Researcher: This site on a bacterial cupin type-2 domain-containing protein mixes aromatic and aliphatic side chains with polar and charged ones, so a binder has to cover greasy surface while satisfying the hydrogen-bonding groups beside it.

The target sequence is: MEIEELKNSIFDIGEKNDAYAQYFIGQSYLKALSTKQILIFNVTFEPGCRNNWHIHKANKGGGQILICVAGKGWYQEWGKEAQLLQPGDVVNIPADVKHWHGATKDSWFSHLAIDVPGENKSTEWCEPVVEDYEKL

The starting minibinder, 66 residues long, is: NEFEVMSDPEQFEYLMAQLKELKDKLKELEEELEDDGGNDPALREEIQQVEDQLERVADEMGQFPI

Computed backbone of the complex, before any changes:
């Protein structure tokens, strides 16, 4: 089966994201691209799929970099308007900022996720994104 | 005297390996339960223990950004 939005991506979408499924609405896929010096993943979302509101905490450094590599997605920080992501777009997610990301309602979305080094890092998972997603 | 600490990538790989082991174990136990007619209390208890462990591993994995 071909997925038009992923057709030209060179990145493996991996397996169903069972490990994080409790933190997502919809189906996502996860491939670890590097697990040596820092964690780098390819994360792929079916149309309508998105993670919950969450916060990447750190005392120093931390946060996350997203690079859209296929399809169309949303990135939103708490209290701000959602930002559409298209292939080539880069998001620098600061530590301690409540946010979410995921596919648009009608497109698959794939992004690289780069774990930014830091001290005392953790993730706080918050509520599902429902009303804020419905109005996009 | 400093103790060696696992890096984030090492911790993630360890958790992924544990997740795979527990999922494989759960599949085996579920097949065994089905073969025994679905009502062995000891098998049901062992399945619950593996499911609880899977939940704890997933909670730990959720600490790593994706």

Modeller: All structures here are computed, and each change in binding is a model's judgement of the interface, not a measurement. Each variant is made from the best design so far, called the template, and compared with it.

Researcher: What does Gly62Glu do, in the binder's second helix?

Modeller: Predicted affinity falls. Glycine makes a backbone hydrogen bond to target Trp125. Glutamate keeps it, lies against target Tyr20 and Tyr23, and hydrogen-bonds to Gln22 and Tyr23. Those additions may not repay the cost of partly burying a charge.

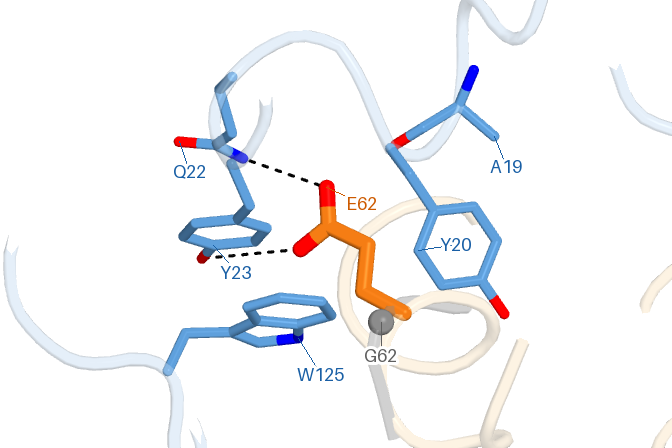
Gly62Glu beside target Tyr20, Gln22, Tyr23 and Trp125, with the old side chain gray, the new one orange and target residues blue. In every panel, a dashed line is a polar contact in that particular model; the text follows the consensus of the predictions, so the two can differ.

Researcher: And Ile66Phe, at the tip of the binder's tail?

Modeller: It is predicted to bind far worse. Isoleucine nestles among target Tyr20, Phe24, Leu30 and Phe41, with a backbone hydrogen bond to target Gln64. The variant cannot be placed reliably, perhaps because the ring is too large for that hydrophobic pocket.

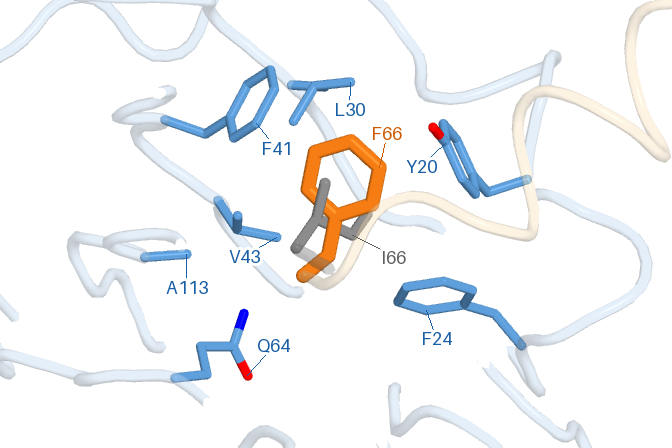
Ile66Phe with target Tyr20, Phe24, Leu30 and Phe41.

Researcher: How does Lys23Pro fare, in the first helix?

Modeller: It comes out behind in the prediction. Lysine's salt bridge to target Asp18 disappears and proline offers no lasting contact, though binder Phe12 gains one with target Thr35. The lost charge pair or a disturbed helix could be responsible.

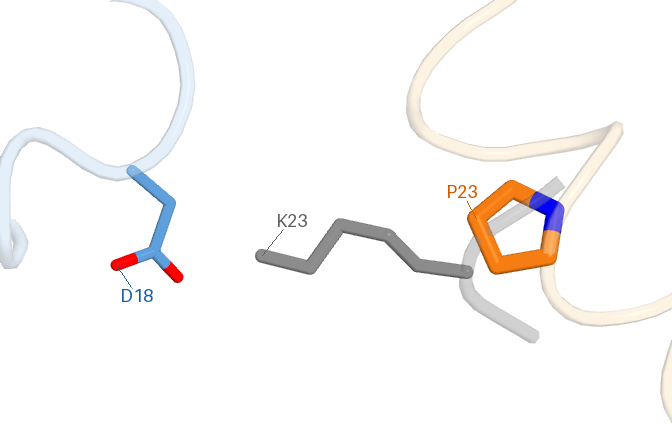
Lys23Pro with target Asp18.

Researcher: What about Gly62Tyr?

Modeller: Predicted affinity falls sharply. The bond to target Trp125 survives, while tyrosine adds packing against target Ala19, Tyr20, Gln22 and Tyr23 and hydrogen bonds to Gln22 and the Ala19 backbone. Glutamate also adds contacts yet loses, which suggests that a large side chain fits here only at a cost.

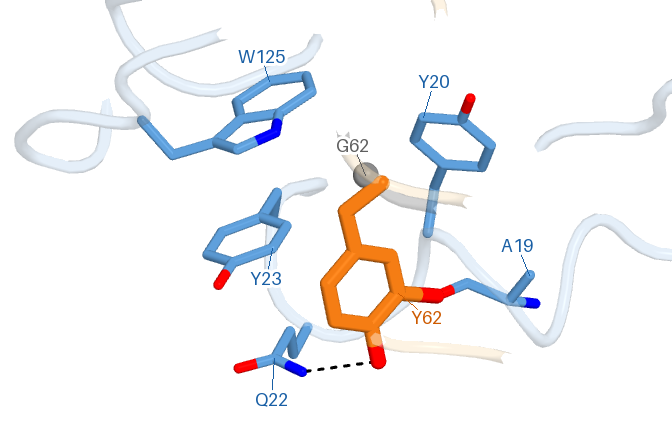
Gly62Tyr with target Ala19, Tyr20, Gln22, Tyr23 and Trp125.

Researcher: And Glu21Pro, in the first helix?

Modeller: Predicted affinity rises, and this variant becomes the template. Neither residue has a persistent contact with the target. Elsewhere, binder Phe12 reaches target Tyr20 and binder Glu13 loses its packing against target Thr35. Proline may reshape the helix, but the contacts do not explain the gain.

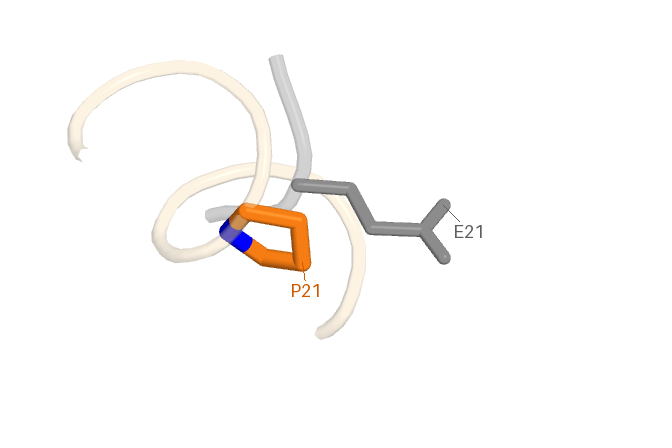
Glu21Pro, with no target residue near enough to draw.

Researcher: What happens with Pro9Ser/Gln63Arg/Phe64Gln, spanning both helices and the tail?

Modeller: The predicted effect is strongly negative. In the template, Pro9 rests on target Thr35, Lys36, Ile38 and Leu39, and Gln63 hydrogen-bonds to target Thr123. Binder Phe64 touches target Leu39 and bonds through its backbone to target Tyr20. The variant has no dependable bound arrangement, and no single substitution can be blamed.

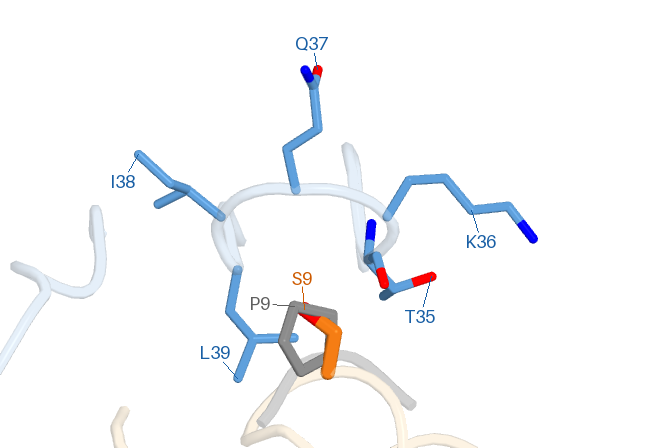
Pro9Ser with target Thr35, Lys36, Ile38 and Leu39.

Researcher: And Phe64Ser on its own?

Modeller: It comes out far behind in the prediction, with its position on the target uncertain. Serine could in principle keep the backbone bond to target Tyr20, so the likelier loss is hydrophobic bulk beside target Leu39.

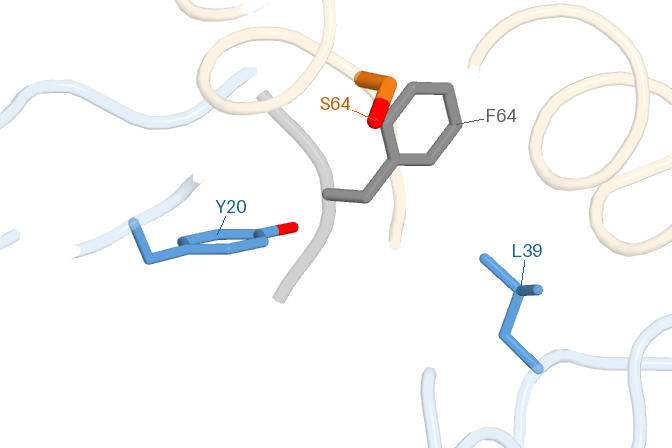
Phe64Ser laid onto the earlier design's pose, with target Tyr20 and Leu39.

Researcher: How about Lys23Arg/Met61Trp/Gln63Asn, all in the helices?

Modeller: It is predicted to bind worse. Tryptophan keeps methionine's contact with target Ala19 and backbone bond to Tyr20, and now leans on Tyr20 too. Asparagine retains the bonds to target Thr123 and reaches Ser122. However, arginine drops the salt bridge to target Asp18, and binder Phe12, Ala58 and Asp59 lose target Tyr20, Ala19 and Gln22, respectively. These scattered losses may outweigh the local gains.

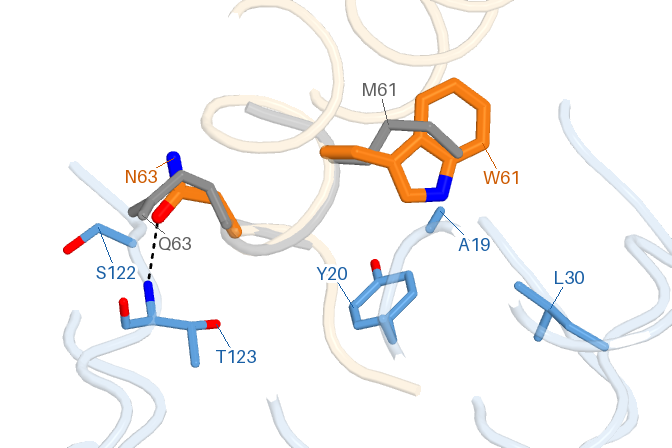
Met61Trp/Gln63Asn with target Ala19, Tyr20, Ser122 and Thr123.

Researcher: What does Glu13His/Phe64Asn/Ile66His do?

Modeller: Predicted affinity falls steeply, and no trustworthy complex emerges. Glu13, in the first helix, only grazes target Thr35 in the template, whereas the two tail residues meet hydrophobic surface. Making both polar is a plausible cause, though the effects cannot be separated.

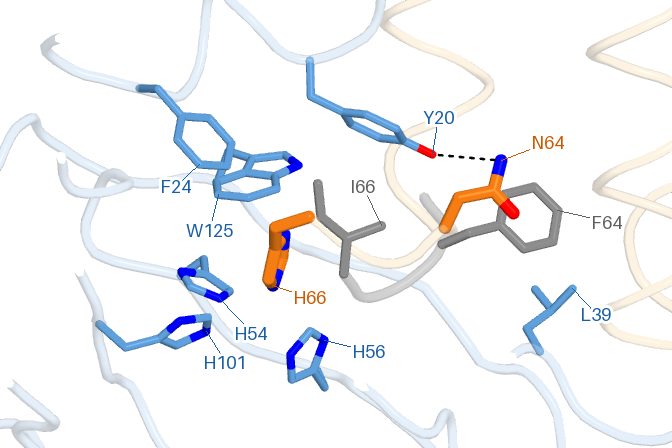
Phe64Asn/Ile66His with target Tyr20, Phe24, Leu39 and His56.

Researcher: And Asp8Ile, early in the first helix?

Modeller: Predicted affinity is about unchanged, so the template stays. Aspartate pairs with target Lys121 but sits near the like charge of target Asp115. Isoleucine trades both for contact with target Leu39, while binder Phe12 loses target Tyr20. The gains and losses may cancel.

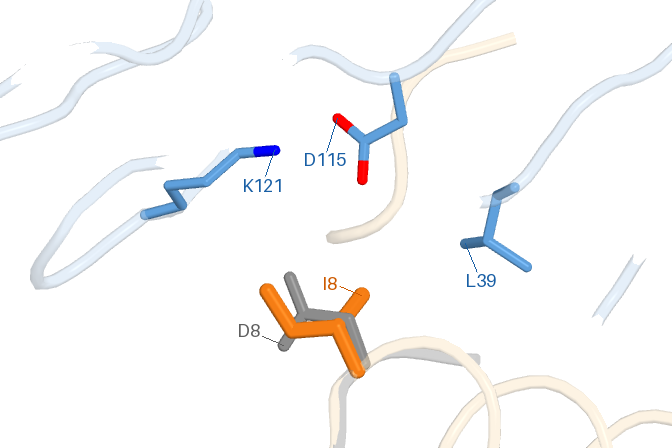
Asp8Ile with target Leu39, Asp115 and Lys121.

Researcher: What about Pro65Ser, in the tail?

Modeller: It comes out level in the prediction and is not kept. Proline lies against target His56, Gln64 and Asp115; serine touches only His56 but hydrogen-bonds to it. Binder Met61 gains packing with target Tyr20 and binder Gln63 a backbone-to-backbone bond with target Thr123, while binder Phe64 leaves target Leu39. Polar bonding seems to offset lost packing.

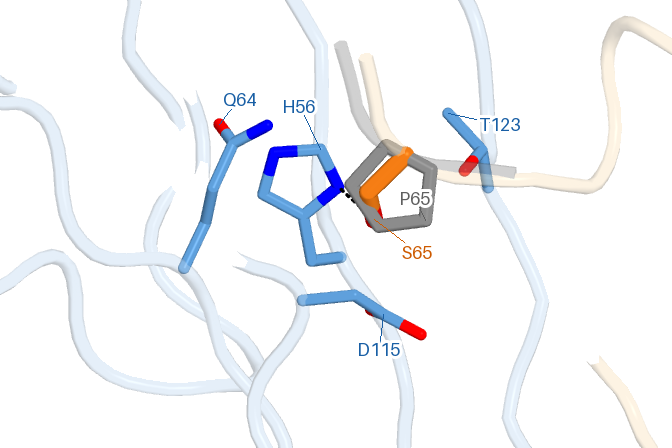
Pro65Ser with target His56, Gln64, Asp115 and Thr123.

Researcher: How does Lys23Trp/Met61Lys/Phe64Met fare?

Modeller: It is predicted to bind much worse, with no clear docking position. It removes the partner of target Asp18, puts a charge where methionine meets target Ala19, and replaces the ring beside target Leu39 with a flexible chain. Any of these could contribute.

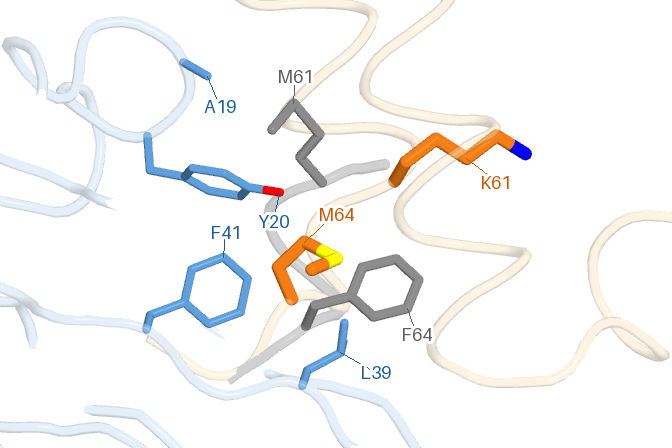
Met61Lys/Phe64Met with target Ala19, Tyr20, Leu39 and Phe41.

Researcher: And Leu19Phe, in the first helix?

Modeller: The predicted effect is positive, and Phe19 joins Pro21 in the template. Leucine only brushes target Ala19, whereas phenylalanine covers both Asp18 and Ala19, probably because its ring reaches further toward that loop. Binder Glu13 regains target Thr35, although binder Phe12 loses target Tyr20 and binder Ala58 loses target Ala19.

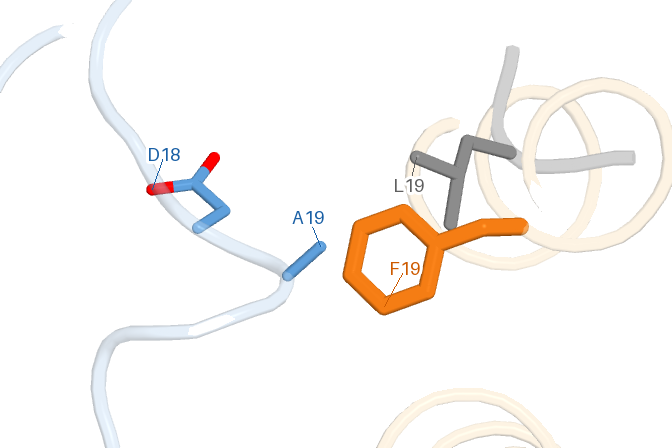
Leu19Phe with target Asp18 and Ala19.

Researcher: What happens with Phe19Trp/Phe64Val/Pro65His?

Modeller: Predicted affinity falls. Tryptophan keeps the same partners as Phe19. Valine holds the backbone bond to target Tyr20 but misses Leu39. Histidine hydrogen-bonds to target His56 and Thr123 and presses against Asp115 and Lys121, while binder Ile66 loses target Phe24. Poorer hydrophobic packing along the tail may be the cause.

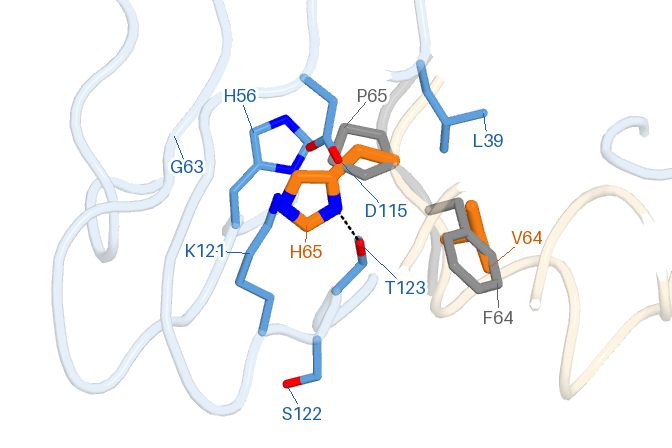
Phe64Val/Pro65His with target Leu39, His56, Asp115, Lys121 and Thr123.

Researcher: What about Ile66Tyr?

Modeller: It comes out far behind in the prediction. Tyrosine still meets target Tyr20, Phe24 and Phe41 but exchanges Leu30 for Val43, and binder Phe64 loses its backbone bond to target Tyr20. As with phenylalanine, the ring seems too bulky, here apparently displacing the tail.

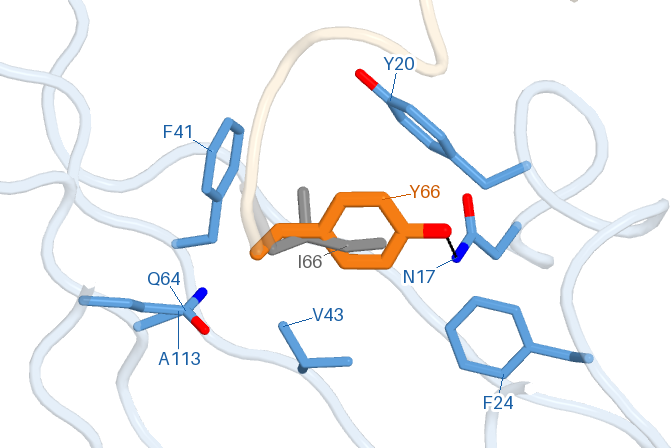
Ile66Tyr with target Tyr20, Phe24, Phe41 and Val43.

Researcher: And Ile66Pro?

Modeller: The predicted effect is roughly neutral, so isoleucine stays. Proline keeps the same hydrophobic partners but lacks the backbone bond to target Gln64. Binder Pro65 loses target Gln64 and Asp115, while binder Phe12 and Met61 gain packing with target Tyr20. A compact nonpolar residue appears sufficient for this pocket.

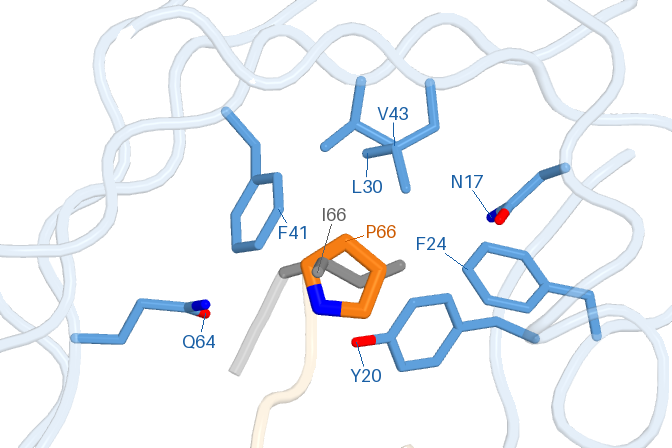
Ile66Pro with target Tyr20, Phe24, Leu30 and Phe41.

Researcher: How does Phe12Ser fare, in the first helix?

Modeller: It is predicted to bind about as well, and the template stands. Serine keeps phenylalanine's contact with target Leu39 but not Phe41. Neighbours may compensate: binder Met16 settles against target Ala32 and Phe41, and binder Glu13 forms a salt bridge with target Lys36.

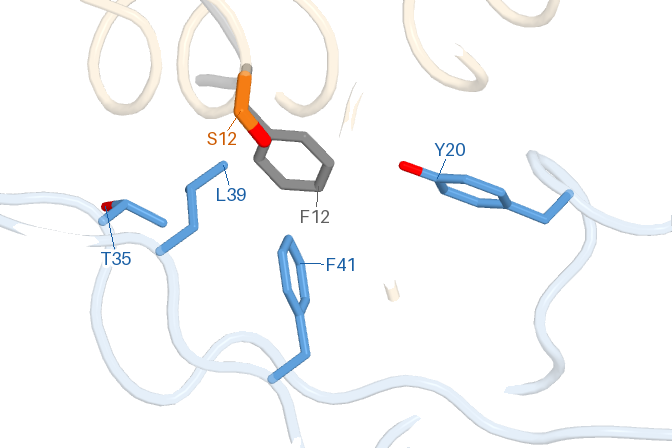
Phe12Ser with target Tyr20, Thr35, Leu39 and Phe41.

Researcher: What does Gln63Lys/Phe64Leu/Pro65Ser do?

Modeller: Predicted affinity rises, and all three enter the template. Lysine holds target Thr123 backbone to backbone. Leucine keeps the backbone bond to target Tyr20 without touching Leu39, so that contact is evidently dispensable. Serine replaces proline's packing with hydrogen bonds to target His56 and Thr123. Binder Phe12 and Met61 gain packing with target Thr35 and Tyr20, respectively, while binder Ile66 loses its bond to target Gln64. Pro65Ser alone is neutral on an earlier template, so the credit stays with the combination.

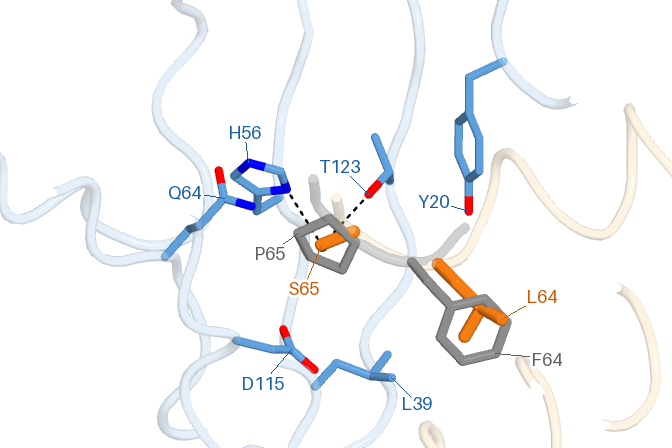
Phe64Leu/Pro65Ser with target Tyr20, Leu39, His56 and Thr123.

Researcher: Which design is best overall?

Modeller: The one carrying Leu19Phe/Glu21Pro/Gln63Lys/Phe64Leu/Pro65Ser. It is predicted to bind far better than the start, with a confidently modelled interface.

Its sequence is: NEFEVMSDPEQFEYLMAQFKPLKDKLKELEEELEDDGGNDPALREEIQQVEDQLERVADEMGKLSI

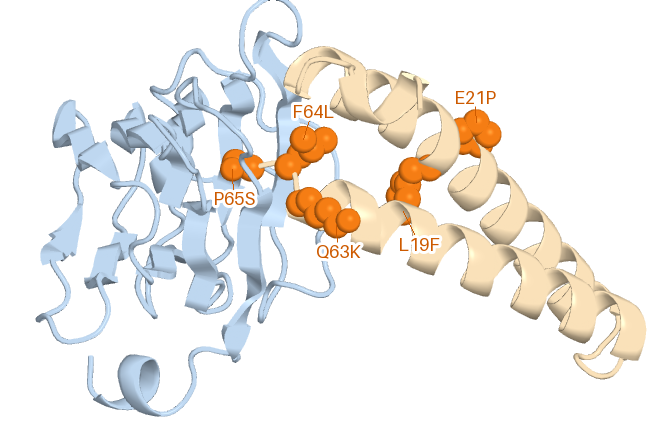
The final complex, with the target pale blue, the binder pale orange and side chains that differ from the start as orange spheres.

Researcher: So what does this target want from a binder?

Modeller: The predictions favor a closely fitted tail. Binder position 66 suits a compact hydrophobic residue in the pocket of target Tyr20, Phe24, Leu30 and Phe41. Binder position 64 suits phenylalanine, or leucine flanked by Lys63 and Ser65, whose hydroxyl can serve target His56 and Thr123. Backbone bonds from binder residues 61 to 64 hold target Tyr20, Thr123 and Trp125.

In the binder's first helix, they favor Phe19 and Lys23 beside target Asp18, and Pro21 for unclear reasons. Binder Pro9 stays against the target loop around Ile38, while positions 8 and 12 tolerate the substitutions tried. They argue against glutamate or tyrosine in place of binder Gly62, proline at 23, polar residues at 64 and aromatic rings at 66, even where the new side chain adds contacts.